Nanobody variants against a Rhizobiaceae toxin

The target was a toxin from Rhizobiaceae: MKFYRLSPLAEADIEQIWRYTFENWSSAQADRYIDDLFDAFELLADNPSMAQRGHGVTAGYRRYRVGHHLIFYKPAAGKGVEIIRILHEKSDMLRHLRFD

The starting nanobody, numbered sequentially along its chain, was: EVQLVESGGGLVQAGGSLRLSCAASGFTFSKYTMDWYRQAPGKQRVVVASIYFSGYTRYSNSVKGRFTISRDNAKNTVYLQMNSLKPEDTAVYYCAAGGYDSSGTYYEYWGQGTQVTVSS

The two are predicted to dock like this:
Amino acid sequence: MKFYRLSPLAEADIEQIWRYTFENWSSAQADRYIDDLFDAFELLADNPSMAQRGHGVTAGYRRYRVGHHLIFYKPAAGKGVEIIRILHEKSDMLRHLRFD
Amino acid sequence: EVQLVESGGGLVQAGGSLRLSCAASGFTFSKYTMDWYRQAPGKQRVVVASIYFSGYTRYSNSVKGRFTISRDNAKNTVYLQMNSLKPEDTAVYYCAAGGYDSSGTYYEYWGQGTQVTVSS
Repeated sequence: MKFYRLSPLAEADIEQIWRYTFENWSSAQADRYIDDLFDAFELLADNPSMAQRGHGVTAGYRRYRVGHHLIFYKPAAGKGVEIIRILHEKSDMLRHLRFD
Repeated sequence: EVQLVESGGGLVQAGGSLRLSCAASGFTFSKYTMDWYRQAPGKQRVVVASIYFSGYTRYSNSVKGRFTISRDNAKNTVYLQMNSLKPEDTAVYYCAAGGYDSSGTYYEYWGQGTQVTVSS
């Protein structure tokens, strides 16, 4: 069973990351970077309590770094995790994490 | 009412190909992630391919390079092209859909499955 869920905003984040990487590097590098993100989703699903340092984010969200991006997630009801956002490490995270 | 109806399964010799189809109704198809799962005899049901509403695809390692998932949002249909089939691909194949409604509730829907049998 697949034990992670992508929020609509997280799916949009993935599309923007792919497009940016493609425009600045190559389709092969964009595909590889996106695969790294999805590998991380599977890792987090297997270890939903994996603690990460959070700063300035809403309670209940955890974060995990892949390259220059942070995956923001929370435990899903039942098993696994819900992927909330995937934001660049230099983005204004507080503006983007106003959802509960 | 939500329905997912798989078709295209059958008996095929090793090295052969099959194309599975899953016709969907009762939800906004273009906003859902679509998956193909399989369940071999005595095994747990596992995901083999996914296509997200963004169009991004993922495959299990056992099928990478042999299977291709695709979707046609105009026909509310997801496909699985299965090439270079092996006896270990023998399973019941299930179509599944996952997505959020406007209230933020997550829904998951399943088809009834279609049998694929690969003989040596």

All structures and binding effects described here came from computation, with nothing measured at the bench.

Bearing the R58→M swap, the binder was predicted to bind less strongly than the starting design. R58, in CDR2, had formed salt bridges with the target's D35, D39 and E42 and rested against its F38. The candidate could not be placed reliably on the target, but an uncharged methionine was probably a poor match for that acidic patch.

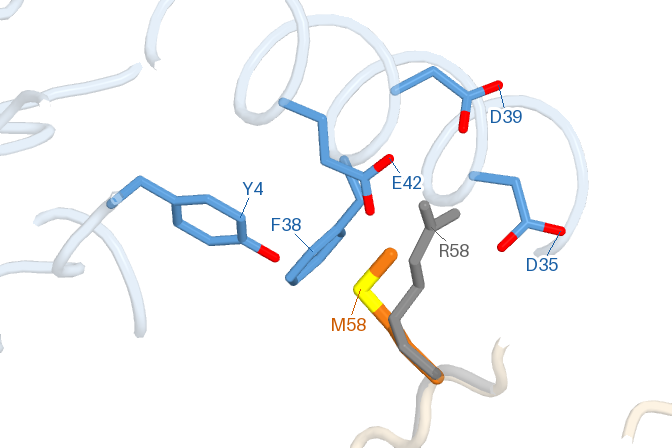
R58→M overlaid on the earlier pose, with the old side chain in gray, the new one in orange, and target residues including D35, F38, D39 and E42 in blue. Throughout, dashed lines are the polar contacts of just the one model drawn; only those that persist from model to model count as bonds in the text.

For R58→W, predicted affinity was also down against the starting design. No dependable pose emerged. Tryptophan could in principle offer a broad surface to the target's F38, but like methionine it could not replace the salt bridges. The starting sequence remained the working design.

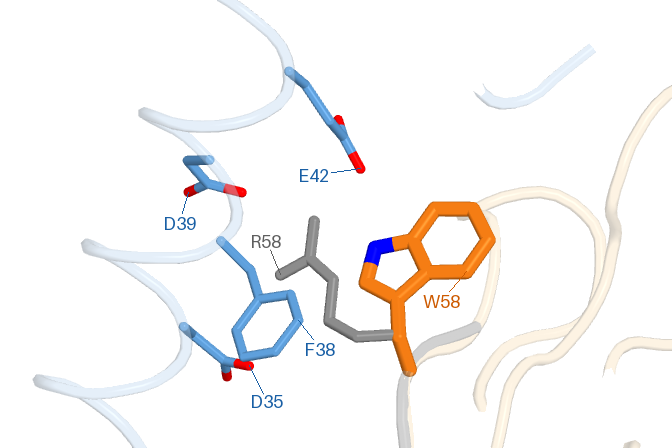
R58→W overlaid on the earlier pose, beside target D35, F38, D39 and E42.

Y56→I seemed to help binding greatly in the predictions. This CDR2 tyrosine had lain against the target's I34 and F38 and hydrogen-bonded to its D35. Isoleucine kept F38 and met target I14 instead, which suggested that a compact hydrophobic side chain fitted better between these helical residues. Elsewhere, the binder's S54 gained a backbone hydrogen bond to target E11, while its R58 lost the salt bridges to target D39 and E42. This candidate became the working design.

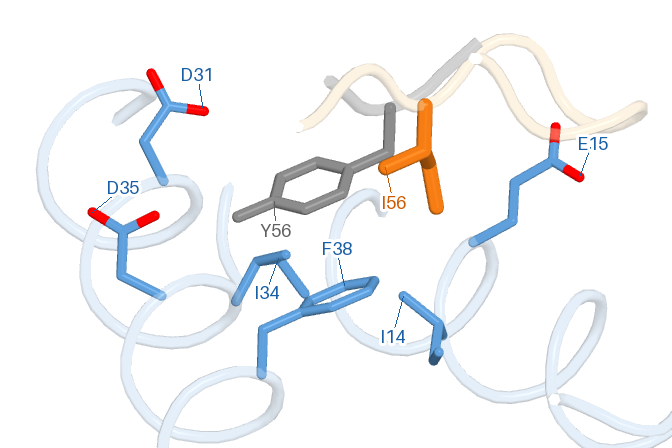
Y56→I among target I14, I34, D35 and F38.

Carrying F53→R/Y106→V, the binder was expected to hold the target less tightly than the working design. In CDR2, arginine preserved the phenylalanine's contact with target P8 and its backbone hydrogen bond to target E11, and added a salt bridge to E11. In CDR3, valine still touched target R5. The binder's E108 also paired with R5, and its Y100 reached target L6. These gains did not explain the decline, and neither swap could be blamed alone.

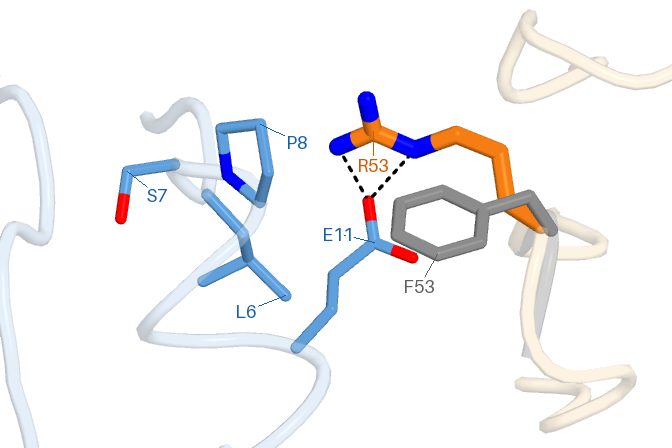
F53→R beside target L6, S7, P8 and E11.

With F53→G/Y100→F, computed affinity went up. Glycine gave up the contact with target P8 and only grazed target E11, which also lost its hydrogen bond from the binder's T33. In CDR3, F100 stayed against target S7 and E82 and exchanged P8 for R5, but lacked the hydroxyl that had bonded to E82. The contacts, mostly losses, gave no clear reason for the improvement or for crediting either swap. Both entered the working design.

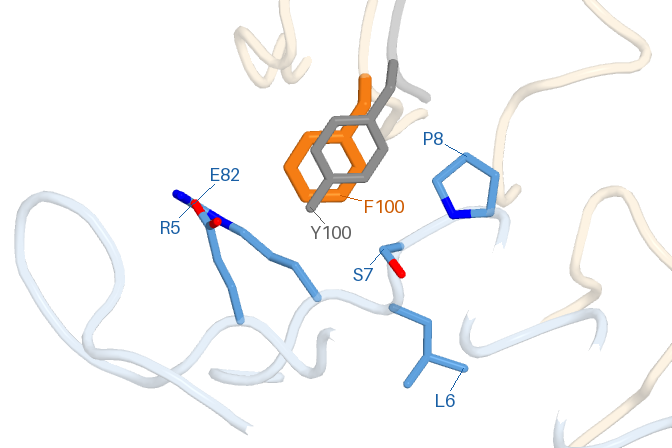
Y100→F beside target R5, S7, P8 and E82.

S54→R appeared to improve modelled binding. The CDR2 serine had hydrogen-bonded to target E11 through both backbone and side chain. Arginine retained the backbone bond, lay along target E11 and A12, and formed a salt bridge with target E15. Its length and positive charge probably suited this acidic helix face, and the swap was carried forward.

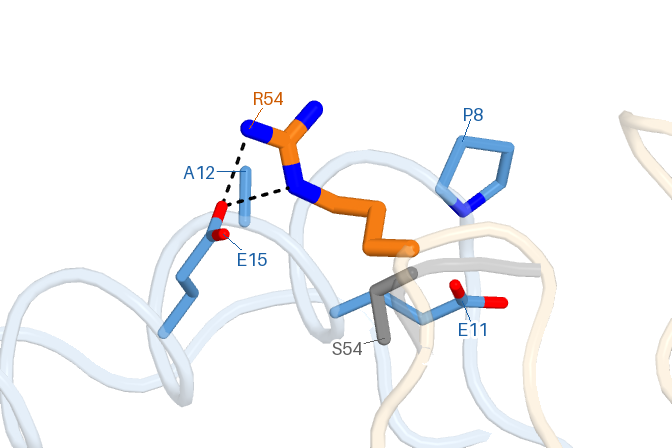
S54→R beside target P8, E11, A12 and E15.

With Y106→H in place, the binder was predicted to bind more weakly than the working design. Tyrosine had rested on target R5, whereas histidine touched target F3. The binder's R54 and I56 both gained packing against target E15, apparently too little to compensate for losing an aromatic ring against R5. Y106 was kept.

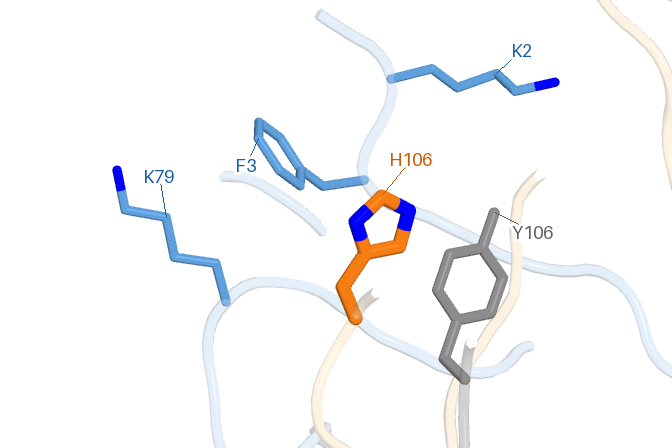
Y106→H near target K2, F3 and K79, with the earlier binder overlaid on the new pose.

For R58→F, predicted affinity was sharply down. In the working design, R58 still formed a salt bridge with target D35 and leaned on target F38. The phenylalanine candidate had no trustworthy pose. Together with the methionine and tryptophan results, this suggested that hydrophobic bulk could not stand in for the positive charge here.

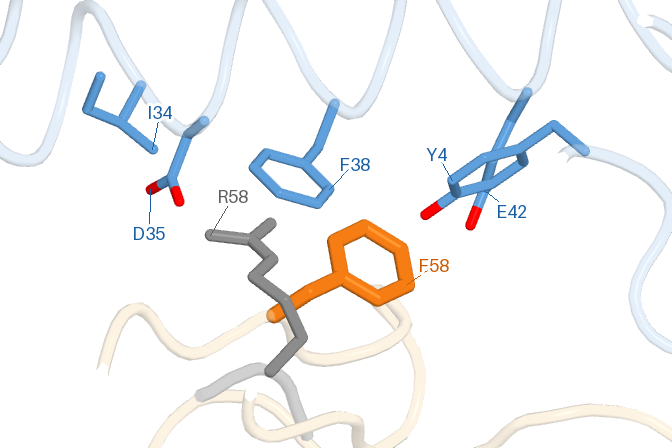
R58→F near target Y4, D35, F38 and E42.

R54→I seemed to hurt binding in the model. Isoleucine made contact with target E11, I14 and E15, but lost the arginine's backbone bond to E11 and salt bridge to E15. The binder's I56 also came away from I14, although its Y52 gained a hydrogen bond to target Y4 and its F100 reached target P8. Packing alone appeared to serve this acidic stretch less well than a complementary charge, and R54 stayed.

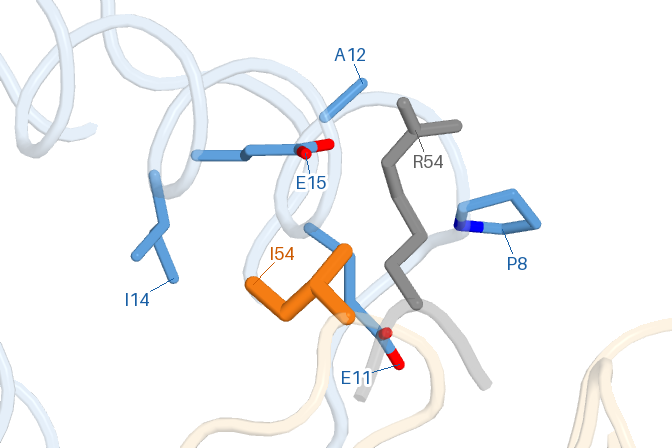
R54→I beside target E11, A12, I14 and E15.

Bearing F100→Y/Y106→W, the binder was predicted to bind about as strongly as the working design. Y100 kept the contacts with target R5, S7 and E82 and restored the hydrogen bond to E82, while W106 lay against R5 as tyrosine had. This pair of aromatic replacements seemed tolerated, but brought no net gain despite the extra bond and was not carried forward.

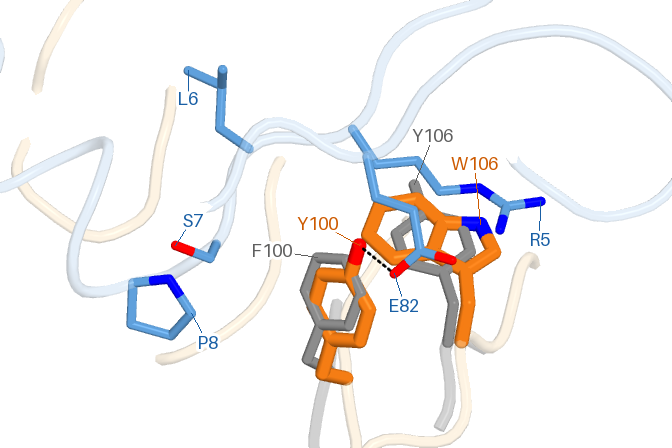
F100→Y/Y106→W beside target R5, S7, P8 and E82.

With Y52→R, computed affinity fell steeply. This CDR2 tyrosine had hydrogen-bonded to target K2 while nestling against target L6, E11 and F38. The candidate could not be positioned with confidence. Arginine plausibly filled the partly hydrophobic site less well than a ring, and may have brought a like charge close to K2.

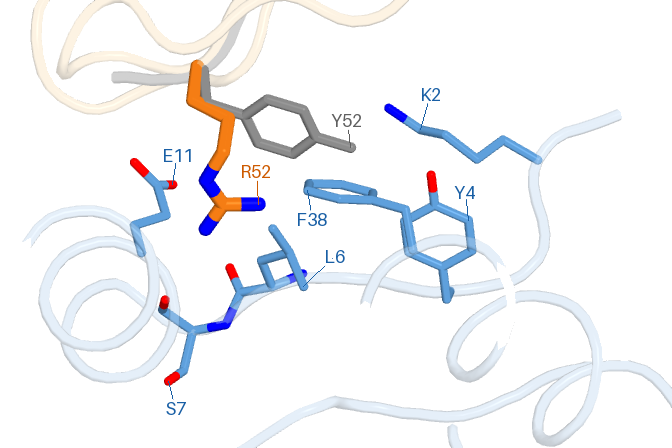
Y52→R overlaid on the earlier pose, among target K2, L6, E11 and F38.

G53→H looked detrimental to predicted binding. In the working design as it now stood, G53 made a backbone hydrogen bond to target E11. Histidine preserved it and added a side-chain bond and packing to the same glutamate, while the binder's Y52 gained a bond to target Y4. The contacts did not account for the loss, though the loop may have benefited from glycine's backbone freedom.

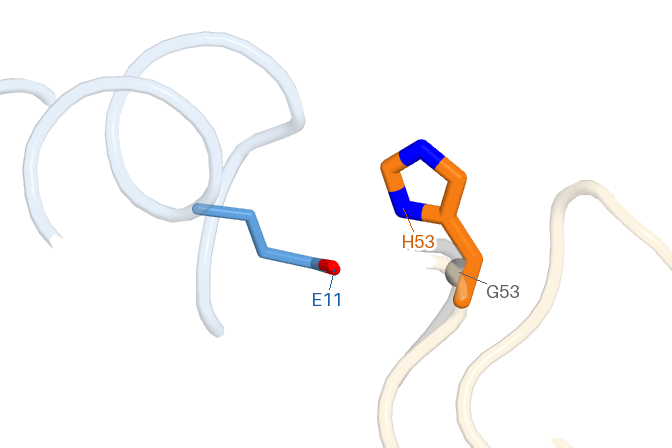
G53→H beside target E11.

Carrying T33→K, the binder was expected to bind far less strongly. T33, in CDR1, had only brushed target K2 and E11, and the lysine candidate yielded no reliable pose. A long, positively charged side chain might have crowded the interface or repelled K2, so a position with little contact was not necessarily free to change.

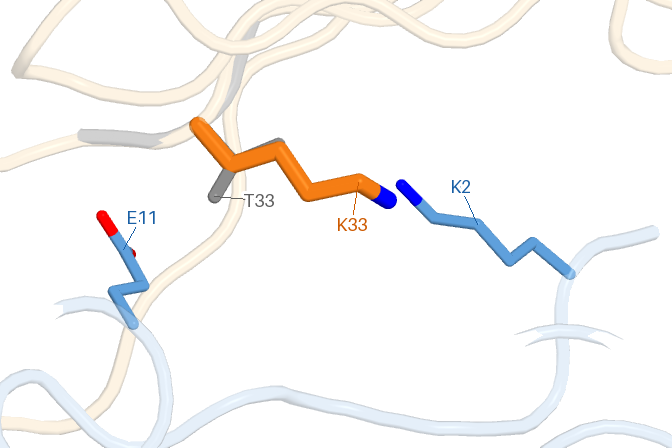
T33→K overlaid on the earlier pose, near target K2 and E11.

For Y52→M/R54→F, predicted affinity was down by a wide margin. M52 touched target E11 and I14, without the tyrosine's bond to K2 or its packing against L6 and F38. F54 lay against target E11, I14 and E15 but made neither of the arginine's polar contacts. Nearby, the binder's S50 and G53 lost their hydrogen bonds, its T33 gained one, and its I56 shifted from target I14 to W18 and I34. The pair appeared to disturb how CDR2 sat as a whole, and the share due to each swap was unresolved.

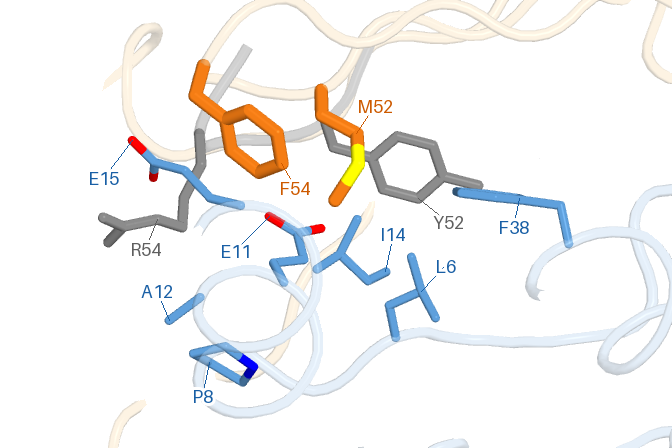
Y52→M/R54→F among target L6, E11, I14, E15 and F38.

Y106→D seemed to hurt modelled binding badly. Aspartate stayed against target R5 and even formed a salt bridge with it, and the binder's R54 and I56 gained packing against target E15. However, the new carboxylate sat close to target E82. Repulsion there, along with the loss of the aromatic ring, probably outweighed the salt bridge.

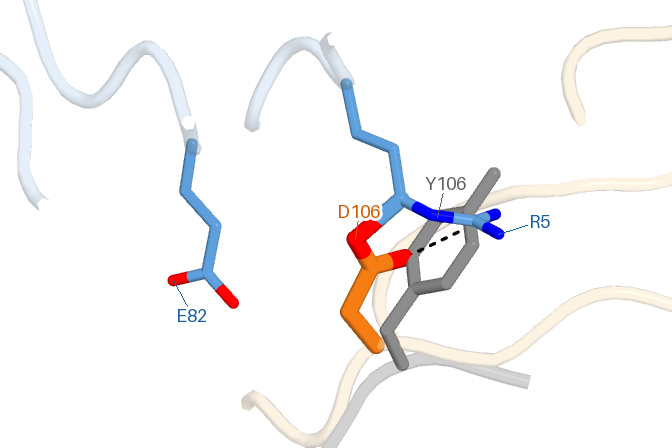
Y106→D beside target R5 and E82.

With Y52→A/G53→R in place, the binder was predicted to bind much more weakly. No credible pose was available to show new contacts. Alanine removed the side chain that had met target K2, L6, E11 and F38, while arginine added bulk where glycine had bonded to E11 through its backbone. Either swap could have contributed.

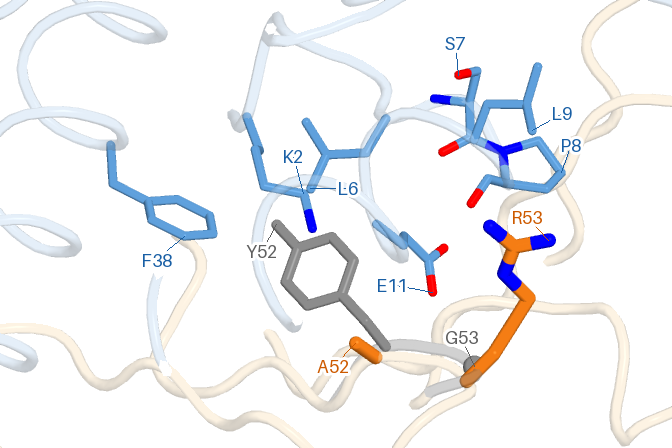
Y52→A/G53→R overlaid on the earlier pose, near target K2, L6, P8, E11 and F38.

With G53→Q, computed affinity dropped a long way. The backbone hydrogen bond to target E11 survived, and the binder's Y52 gained a bond to target Y4, so the contacts left the drop unexplained. As with histidine, the result was consistent with a turn that worked best without a side chain here.

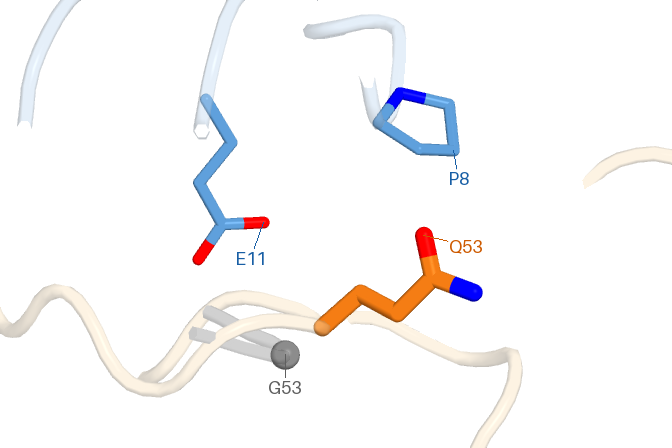
G53→Q beside target P8 and E11.

S50→D/Y52→K appeared very damaging to predicted binding. Both original CDR2 residues had hydrogen-bonded to target K2, and the candidate's placement was too uncertain to interpret. Aspartate might in principle pair with K2, but its own effect was not isolated. The result matched the other candidates that had lost Y52.

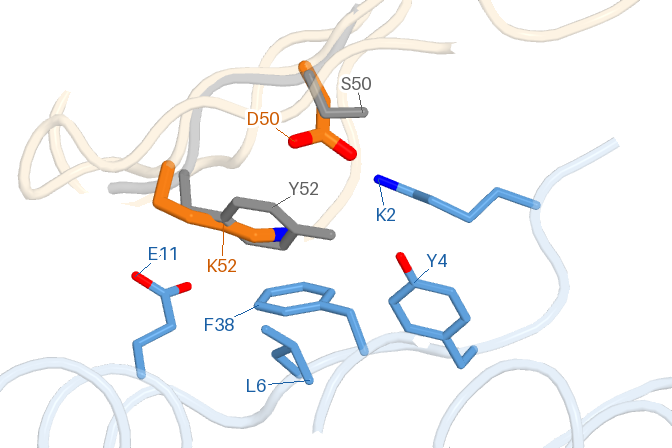
S50→D/Y52→K overlaid on the earlier pose, near target K2, Y4, L6, E11 and F38.

Bearing T33→D/I56→Y, the binder was predicted to bind less strongly than the working design. D33 hydrogen-bonded to the backbone of target L6, where threonine had made little contact with anything. Y56 kept target I14 and F38, and added packing against E11 and E15 and a backbone bond to E11. The binder's K31 and Y52 gained bonds to target R5 and Y4, respectively, but its R54, F100 and Y106 lost their respective contacts with target A12, S7 and R5. Local gains may have come at the expense of the wider fit, though neither swap was tested alone on this design.

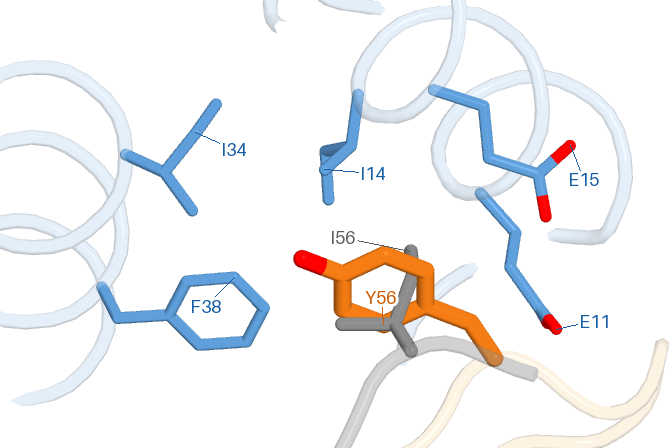
I56→Y among target E11, I14, E15, I34 and F38.

The best design overall carried F53→G/S54→R/Y56→I/Y100→F. It was predicted to bind far better than the start, with moderate confidence in the modelled interface.

Its sequence was: EVQLVESGGGLVQAGGSLRLSCAASGFTFSKYTMDWYRQAPGKQRVVVASIYGRGITRYSNSVKGRFTISRDNAKNTVYLQMNSLKPEDTAVYYCAAGGFDSSGTYYEYWGQGTQVTVSS

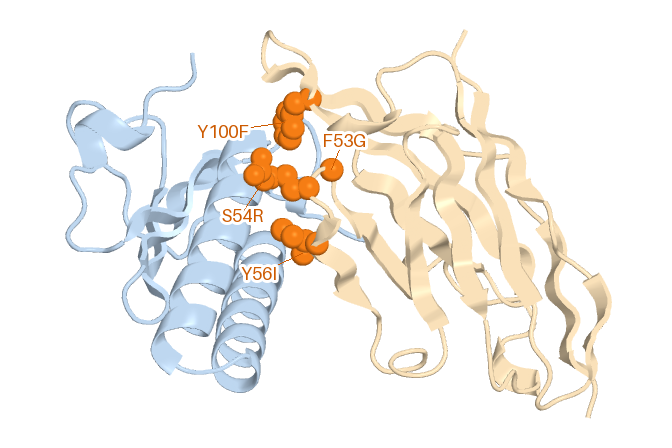
The whole final complex, with the target in pale blue, the binder in pale orange, and the side chains changed by F53→G/S54→R/Y56→I/Y100→F as orange spheres.

The predictions favored a binder whose CDR2 combined hydrophobic packing with well-placed positive charge. That meant tyrosine at 52 to span target K2, L6, E11 and F38, glycine at 53, and a compact isoleucine at 56 against target I14 and F38. Arginines at 54 and 58 paired with target E15 and D35, respectively. In CDR3, they favored aromatic rings at 100 and 106 over target R5, S7 and E82, with F100/Y106 and Y100/W106 faring about equally. The binder's D35, Y37, V47 and W110, which were never varied, joined its S50 in holding the target's M1 and K2.

The predictions argued against hydrophobic replacements for either arginine, removal of Y52, a side chain at 53, lysine at 33, and histidine or especially aspartate at 106. They also gave little reason to pursue an extra hydrogen bond or salt bridge when it meant giving up the glycine at 53 or placing an acid beside target E82.